Sequence changes in a minibinder against a Mesorhizobium Rap1a domain protein

The target is a Rap1a immunity protein domain-containing protein from an unclassified Mesorhizobium, and the sequence used may be one domain of it. The site is a largely nonpolar surface formed by helices and adjoining loops. The binder has 72 residues in three helices.

Target sequence: MKYIIAVAVVLVSSQASKAAEGTQLLGACRELVGGLHSNNQTKDGINVPNTFTSGLCMGSMEMLQALSQLRFQGESRPALALCVPTEVRTTQYARIVVKYLDAHPEELHQDGSYLAYMALNSAFPCKEAQSAK

Starting binder: SEEIFEKFSSEISRYFEEYEKGKIGREEALLYILNSAISFFNELFRNGFFGEESLRENYDKAKSLLEKFNRV

Here is the predicted structure of the unmutated complex.
């Protein structure tokens, strides 16, 4: 019983990419962005979503923001090669992701986490991340 | 939510171990960790853990865990 339960949990974890597909992320972030004018942001930059879908987007953007600010010891550039200004709020992250996914329907079958990264990389590249184009 | 966090913690520890062993590259490990973090919040939401206080607590826990690997 214990091993069967543990195996099932691991298998569900291995399928997390299905739940984070680009189509799901786009829908979630559209709902969040559409709700911003009817629901105020909470203090500390974390919105309290009034739907599951909005919360999925908000949580995803909060984690993306946290990782975008990460720098490894002794390195001058961000770990993810994203140069997002510190004043950019997570709701702006969501707007950027929606814009990117709307412009790239051919990519929506891909992993949502990767597409969120690509959206932010497209909007806020670091100079050295892309051979200084 | 403790079980959901423990799964997330186990996943990112595994990805960092694989990176340290040279099995995956740095960019690959960081993107896997990002996916695990997003999946963690998705699972919290599926299980009803989406009140403001719950989200803040879980965000702070996740951020603290990720910062432990800051020197990689």
């Amino acid at each position: 019983m214990k091993y069967i339960i543990a195996v099932a949990v691991v298998l569900v974890s291995s399928q997390a990419s299905k739940a984070a597909e680009g189509t799901q992320l786009l829908g979630a972030c559209r709902e969040l962005v559409g709700g911003l004018h009817s629901n105020n942001q909470t203090k500390d930059g974390i919105n309290v979503p009034n739907t599951f879908t909005s919360g999925l987007c908000m949580g995803s953007m909060e984690m993306l923001q946290a990782l975008s600010q990460l720098r490894f010891q002794g390195e001058s550039r961000p770990a993810l090669a994203l140069c997002v200004p510190t004043e950019v709020r997570t709701t702006q992250y969501a707007r950027i992701v929606v814009k990117y996914l709307d412009a790239h329907p051919e990519e929506l079958h891909q992993d949502g986490s990767y597409l969120a990264y690509m959206a932010l990389n497209s909007a806020f590249p670091c100079k050295e991340a892309q051979s200084a184009k | 939510s403790e079980e959901i966090f423990e799964k997330f913690s186990s996943e990112i520890s595994r990805y960092f171990e694989e990176y340290e062993k040279g099995k995956i590259g740095r960019e690959e490990a960081l993107l896997y960790i990002l996916n695990s973090a997003i999946s963690f919040f998705n699972e919290l939401f599926r299980n009803g853990f989406f009140g403001e206080e719950s989200l803040r607590e879980n965000y702070d826990k996740a951020k603290s865990l990720l910062e432990k690997f800051n020197r990689v």

All structures and binding outcomes here are computed, not measured. Each variant is compared with its parent, the best design so far, and its changes are carried forward only where stated.

The first variant changes binder Arg26 to Lys and Phe69 to Gln. Arg26, in helix 2, rests against target Phe72 and forms a salt bridge with target Glu75, while Phe69, in helix 3, has no steady contact. The predicted grip loosens. The variant cannot be placed reliably on the target, and neither change can be blamed alone.

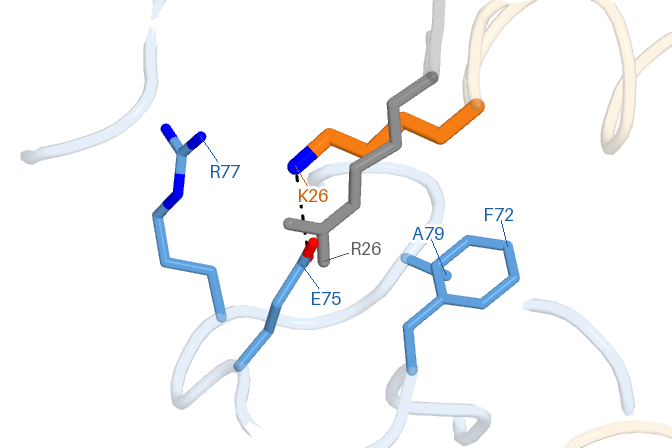
Binder Arg26 to Lys, with the old side chain gray, the new one orange, and target Phe72, Glu75, Arg77 and Ala79 blue. In every panel, a dashed line is a polar contact in that particular model; a bond that most other predictions lack is treated as absent in the text.

In binder helix 2, Ser39 to Thr is paired with Phe45 to Asn. Ser39 has no regular partner, whereas Phe45 covers target Phe52, Gly55 and Leu56. This variant is predicted to bind about as well as the parent. Asn45 keeps only target Phe52, Thr39 reaches target Lys18, and binder Asn42 trades target Leu56 for a hydrogen bond to target Gln24. The new contacts may offset the lost aromatic packing.

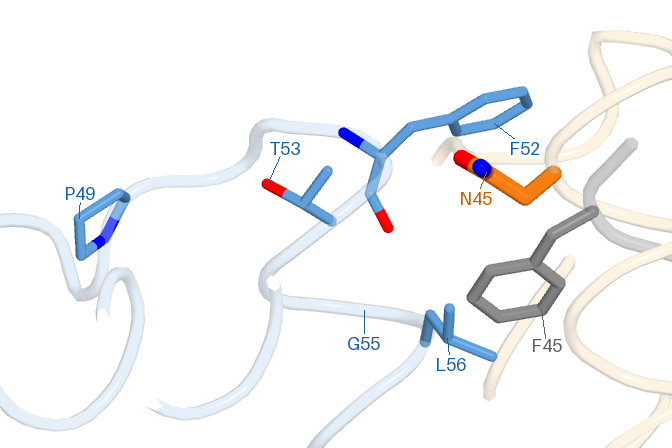
Binder Phe45 to Asn, with target Phe52, Gly55 and Leu56.

Binder Val72, the terminal residue, only grazes target Phe72. With Val72 to Ala, modelled binding holds steady. The alanine brushes target Gln73, and binder Asn35 loses its hydrogen bond to target Ser113, suggesting that neither the valine nor that bond contributes much.

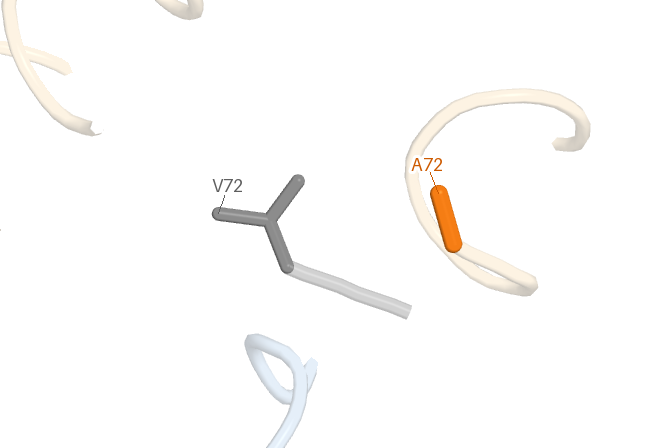
Binder Val72 to Ala, with the parent laid onto the new pose and no target residue nearby.

Binder Gly51 to Thr alters a loop residue with no lasting target contact. The computed effect is neutral. Threonine finds no partner either, which probably explains the result.

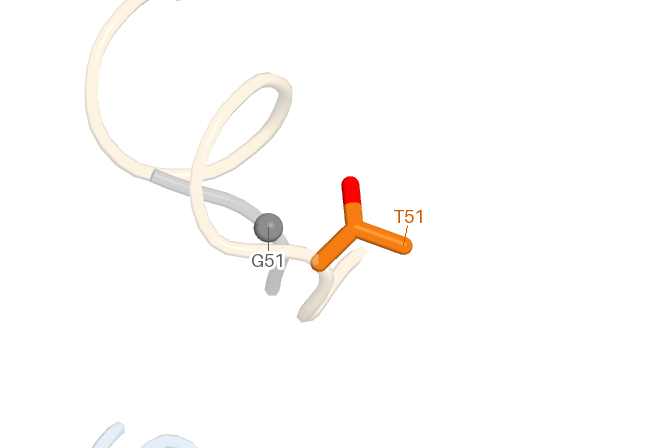
Binder Gly51 to Thr, with no target residue nearby.

Binder Phe41 to Thr and Asn42 to Val change neighbors in helix 2. Phe41 lies over target Gly59 and Met63, and Asn42 meets target Leu56. The pair is predicted neither to stabilize nor to destabilize binding. Thr41 retains only target Gly59, and Val42 scarcely reaches target Leu56. The binder shifts, however, and its Tyr19 gains a hydrogen bond to target Glu75, which may compensate.

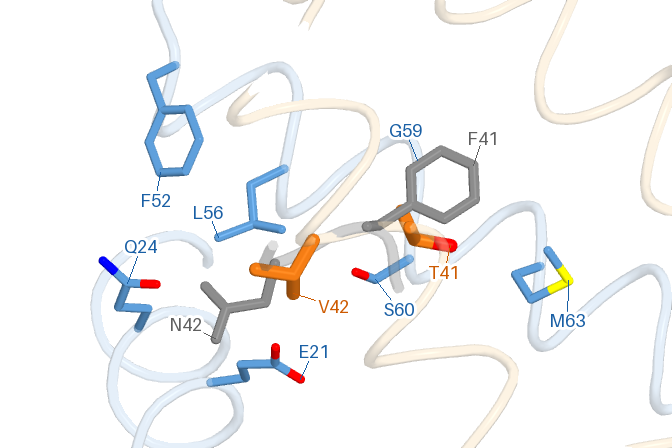
Binder Phe41 to Thr and Asn42 to Val, with target Leu56, Gly59 and Met63.

Binder Arg26 to Lys is next combined with Arg46 to Glu. Arg26 engages target Phe72 and Glu75, while Arg46, at the other end of helix 2, skims target Phe52. The variant is affinity-neutral in the prediction. Lys26 preserves both the packing and the salt bridge, as suits another long, positive side chain. Glu46 has no steady contact, and binder Asn42 leaves target Leu56. This tolerance of lysine casts suspicion on Phe69 to Gln in the first variant.

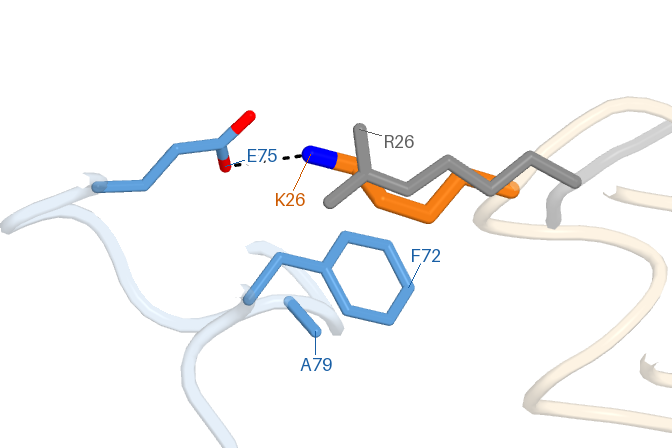
Binder Arg26 to Lys, with target Phe72, Glu75 and Ala79.

Another variant joins binder Arg26 to Lys with Leu66 to Gln. Arg26 has the same partners as before, and Leu66, in helix 3, sits against target Leu67. The modelled hold on the target weakens, and no dependable pose emerges. Since lysine can be tolerated at position 26, the likelier cause is a polar amide replacing a hydrophobic contact.

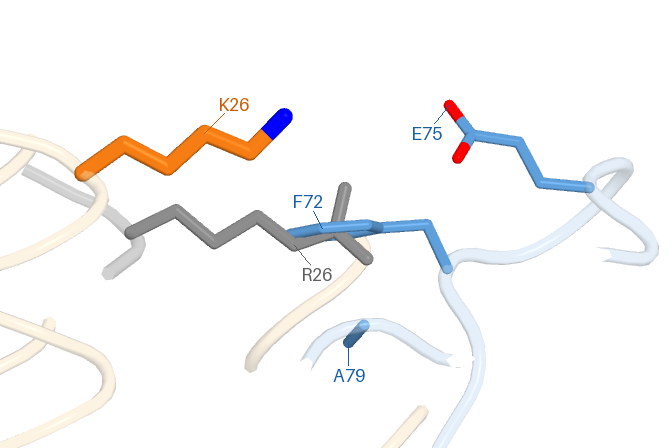
Binder Arg26 to Lys, beside target Phe72, Glu75 and Ala79.

Binder Leu66 to Asp changes that partner of target Leu67 on its own. The variant is expected to bind less avidly than the parent. Its placement is too uncertain to give contacts, but burying a carboxylate against leucine is probably costly.

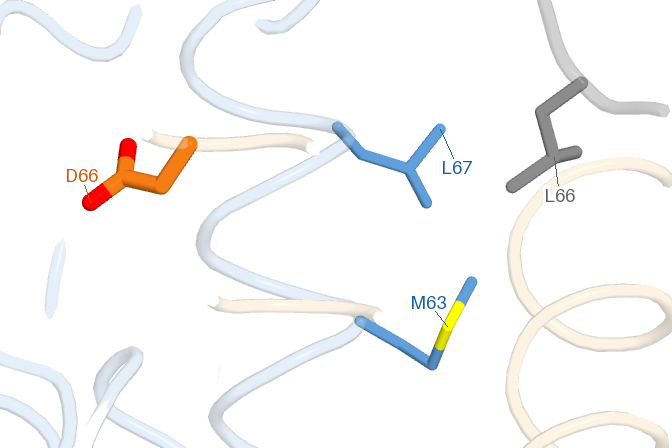
Binder Leu66 to Asp, laid onto the parent's pose, with target Met63 and Leu67.

Binder Glu27 to Lys comes with Asn70 to Ala. Glu27, in helix 2, has no steady contact, while Asn70, in helix 3, touches target Leu70 and hydrogen bonds to the backbone of target Arg71. With these changes, predicted binding improves, and the variant becomes the parent. Lys27 lies against target Tyr117, and Ala70 against target Leu70 and Phe72. Binder Leu30 loses target Phe72, and binder Asn35 loses its bond to target Ser113. Lysine's long chain suits an aromatic ring, and alanine suits a nonpolar patch, so either or both may supply the gain.

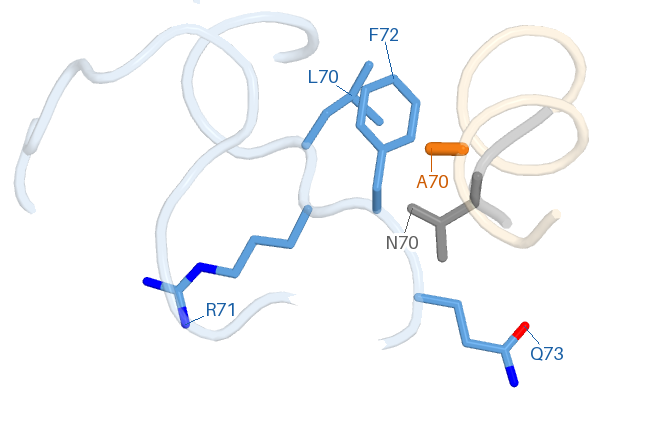
Binder Asn70 to Ala, with target Leu70, Arg71, Phe72 and Gln73.

Binder Phe69 to Trp and Ala70 to Val enlarge the end of helix 3, where Phe69 has no regular partner and Ala70 meets target Leu70 and Phe72. The computation points to a loss of affinity. Val70 keeps both contacts, and Trp69 adds none. The pose shifts, restoring the contacts that binder Leu30 and Asn35 had lost but separating binder Arg26 from target Ala79. The combined bulk may disturb the binder's seating.

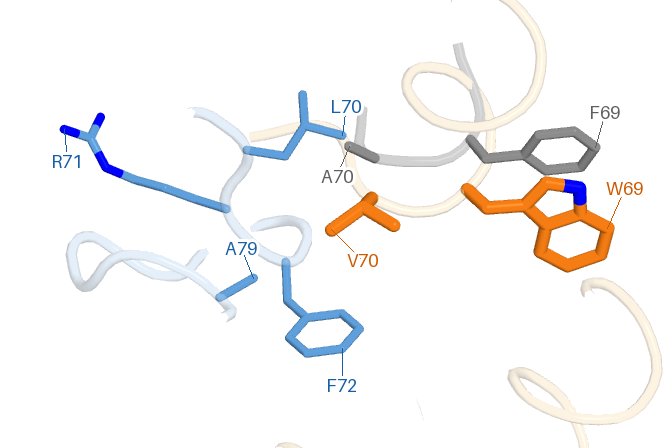
Binder Ala70 to Val and Phe69 to Trp, with target Leu70, Arg71, Phe72 and Ala79.

Binder Phe8 to Met accompanies Leu30 to Phe. Phe8, in helix 1, makes no consistent contact, and Leu30, in helix 2, touches target Ala79 and Leu80. The pair is predicted to destabilize binding. Phe30 reaches target Leu67, Leu80, Leu82 and Tyr117, and the binder moves. The ring may gain its contacts at the expense of overall fit, although Met8 could also affect the binder's fold.

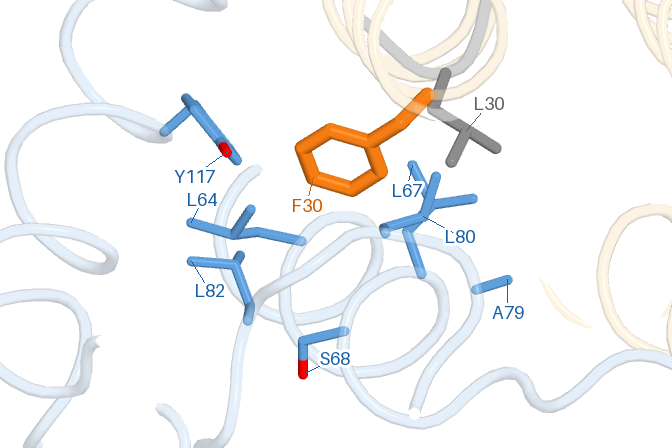
Binder Leu30 to Phe, with target Leu67, Ala79, Leu80, Leu82 and Tyr117.

Binder Leu66 to Val is paired with Ala70 to Ile. In this parent, Leu66 contacts target Met63 and Leu67, and Ala70 contacts target Leu70 and Phe72. Computed affinity is about unchanged. Val66 keeps target Met63, and Ile70 keeps both partners. Binder Phe50 gains target Phe52, while binder Phe41 and Ala62 lose target Met63. Both changed positions appear to accept other aliphatic residues, at least together.

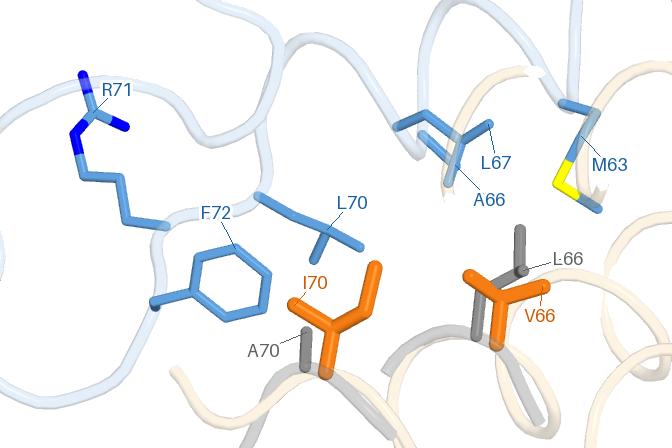
Binder Ala70 to Ile and Leu66 to Val, with target Met63, Leu67, Leu70 and Phe72.

Binder Leu30 to His and Leu34 to Phe lie one turn apart in helix 2. Leu30 meets target Ala79 and Leu80, and Leu34 meets target Leu64, Leu67 and Ser113. The predicted grip loosens sharply, leaving no trustworthy pose. A polar histidine among nonpolar target residues is a plausible cause, but the pair does not separate the two effects.

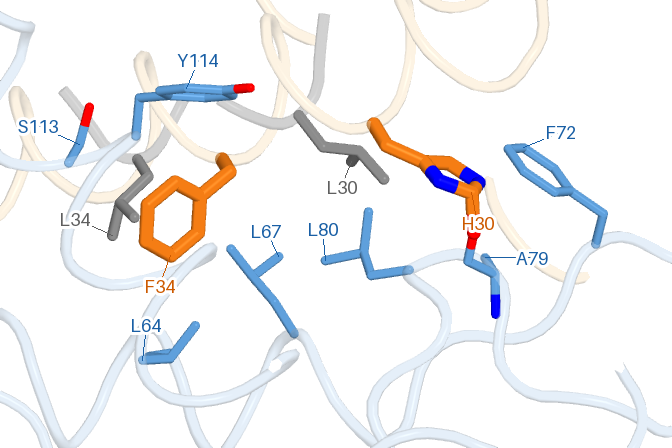
Binder Leu34 to Phe and Leu30 to His, with target Leu64, Leu67, Ala79, Leu80 and Ser113.

Binder Gly51 to Asp puts a charge at the loop position that has no target partner. The variant is expected to bind about as well as the parent. The aspartate likewise makes no steady contact.

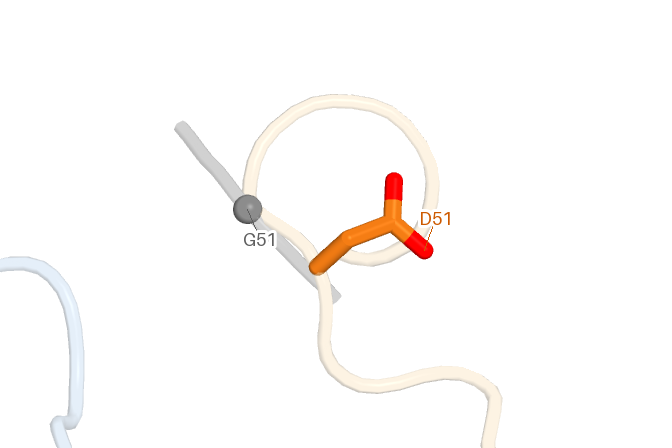
Binder Gly51 to Asp, with no target residue nearby.

Binder Phe16, in helix 1, leans on target Phe72. With Phe16 to Arg, modelled binding improves, and the change is carried forward. Arg16 has no steady contact itself, but binder Phe69 now meets target Phe72, and binder Arg26 loses target Ala79. The benefit may be indirect, through repacking around target Phe72.

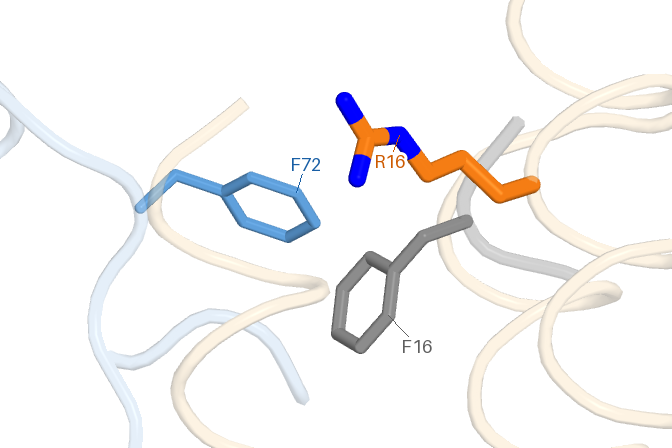
Binder Phe16 to Arg, with target Phe72.

Binder Ala37 to Val enlarges a helix 2 residue facing target Met63. The prediction is a large loss of affinity. Val37 still touches that methionine, and binder Leu66 gains contact with it, but binder Leu34 and Phe41 lose it, and binder Ile38 loses target Ser60. The branched side chain probably acts as a wedge where only a small one fits.

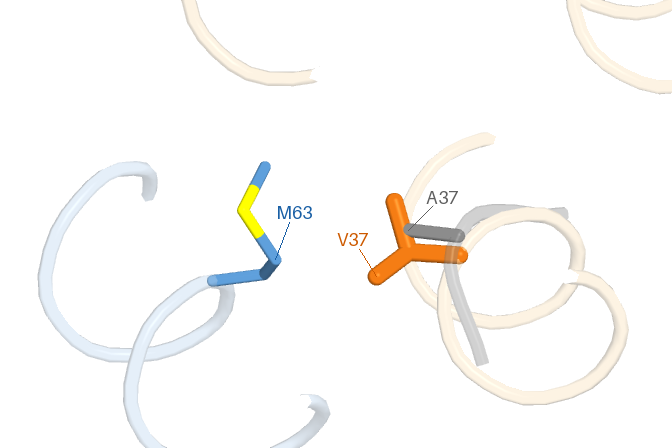
Binder Ala37 to Val, with target Met63.

Binder Leu34 to Phe is now paired with Asn42 to Leu. Leu34 contacts target Met63, Leu64, Leu67 and Ser113, while Asn42 only skims target Gln24, Phe52 and Leu56. The pair is predicted to stabilize binding, and both changes are kept. Phe34 retains the leucine's partners and adds target Ser60 and Ala116, and Leu42 settles against the residues that asparagine skimmed. Binder Lys27 gains target Leu80, and binder Leu30 trades target Ala79 for target Leu67 and Leu70. Binder Ile33 and Ala62 lose target Leu67 and Met63, respectively. Fuller hydrophobic packing likely explains the gain, though neither change is isolated. The result also suggests that His30 was the main liability in the earlier pairing.

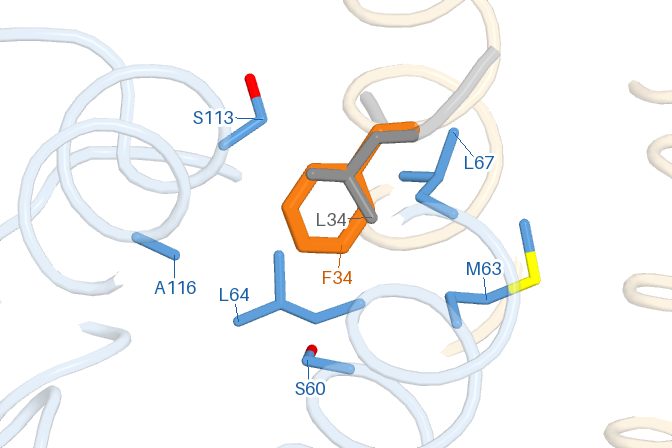
Binder Leu34 to Phe, with target Ser60, Met63, Leu64, Leu67, Ser113 and Ala116.

Binder Gly51 to Asp is repeated in this parent, where the glycine still has no target partner. Here the change reduces predicted affinity. Asp51 makes no steady contact. Binder Lys27, Leu30 and Leu42 lose target Leu80, Leu70 and Gln24, respectively, while binder Leu30 regains target Ala79 and binder Ala62 and Lys63 gain target Met63. The contacts do not explain why a previously neutral loop change now matters.

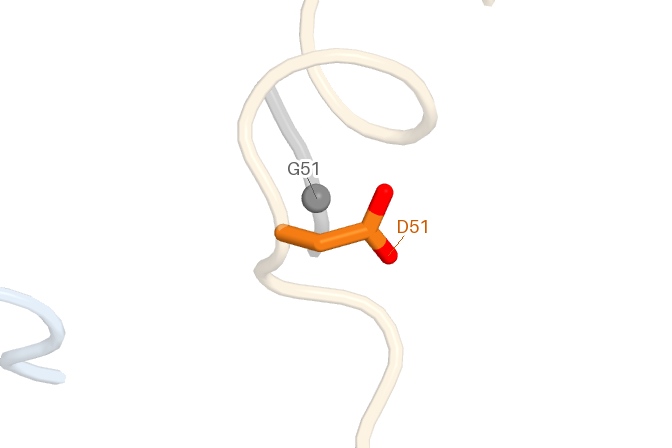
Binder Gly51 to Asp, with no target residue close enough to show.

The best design is the Leu34 to Phe and Asn42 to Leu variant, which also carries Phe16 to Arg, Glu27 to Lys and Asn70 to Ala. It is predicted to bind far better than the start, and its interface is modelled with confidence.

Final binder: SEEIFEKFSSEISRYREEYEKGKIGRKEALLYIFNSAISFFLELFRNGFFGEESLRENYDKAKSLLEKFARV

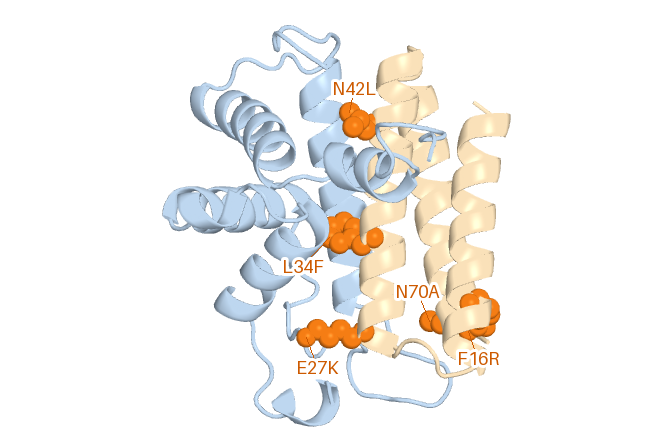
The final complex, with the target pale blue, the binder pale orange, and side chains that differ from the start as orange spheres.

The predictions favor a binder whose helix 2 presents a continuous hydrophobic face with carefully matched side-chain sizes. Binder Phe34 lies among target Met63, Leu64, Leu67 and Ala116, flanked by binder Leu30 and Ile38, and position 37 is best kept small opposite target Met63. Binder Leu42 and Phe45 cover target Phe52 and Leu56, although the rings at binder positions 41 and 45 can each be replaced alongside a second change. At the other end, the favored residues are long and positive, with Arg or Lys at 26 for target Glu75 and Lys at 27 for target Tyr117. Helix 3 does best with aliphatic residues at 66 and 70 and with Phe69 retained, facing target Leu67, Leu70 and Phe72, while binder Arg56 and Lys63 form salt bridges with target Glu62. In helix 1, Arg is preferred to Phe at 16.

The predictions most clearly disfavor valine at binder position 37, aspartate at 66 and, in the final design, aspartate at 51. Paired changes also argue, less directly, against Gln at 66, His or Phe at 30, and Gln or Trp at 69.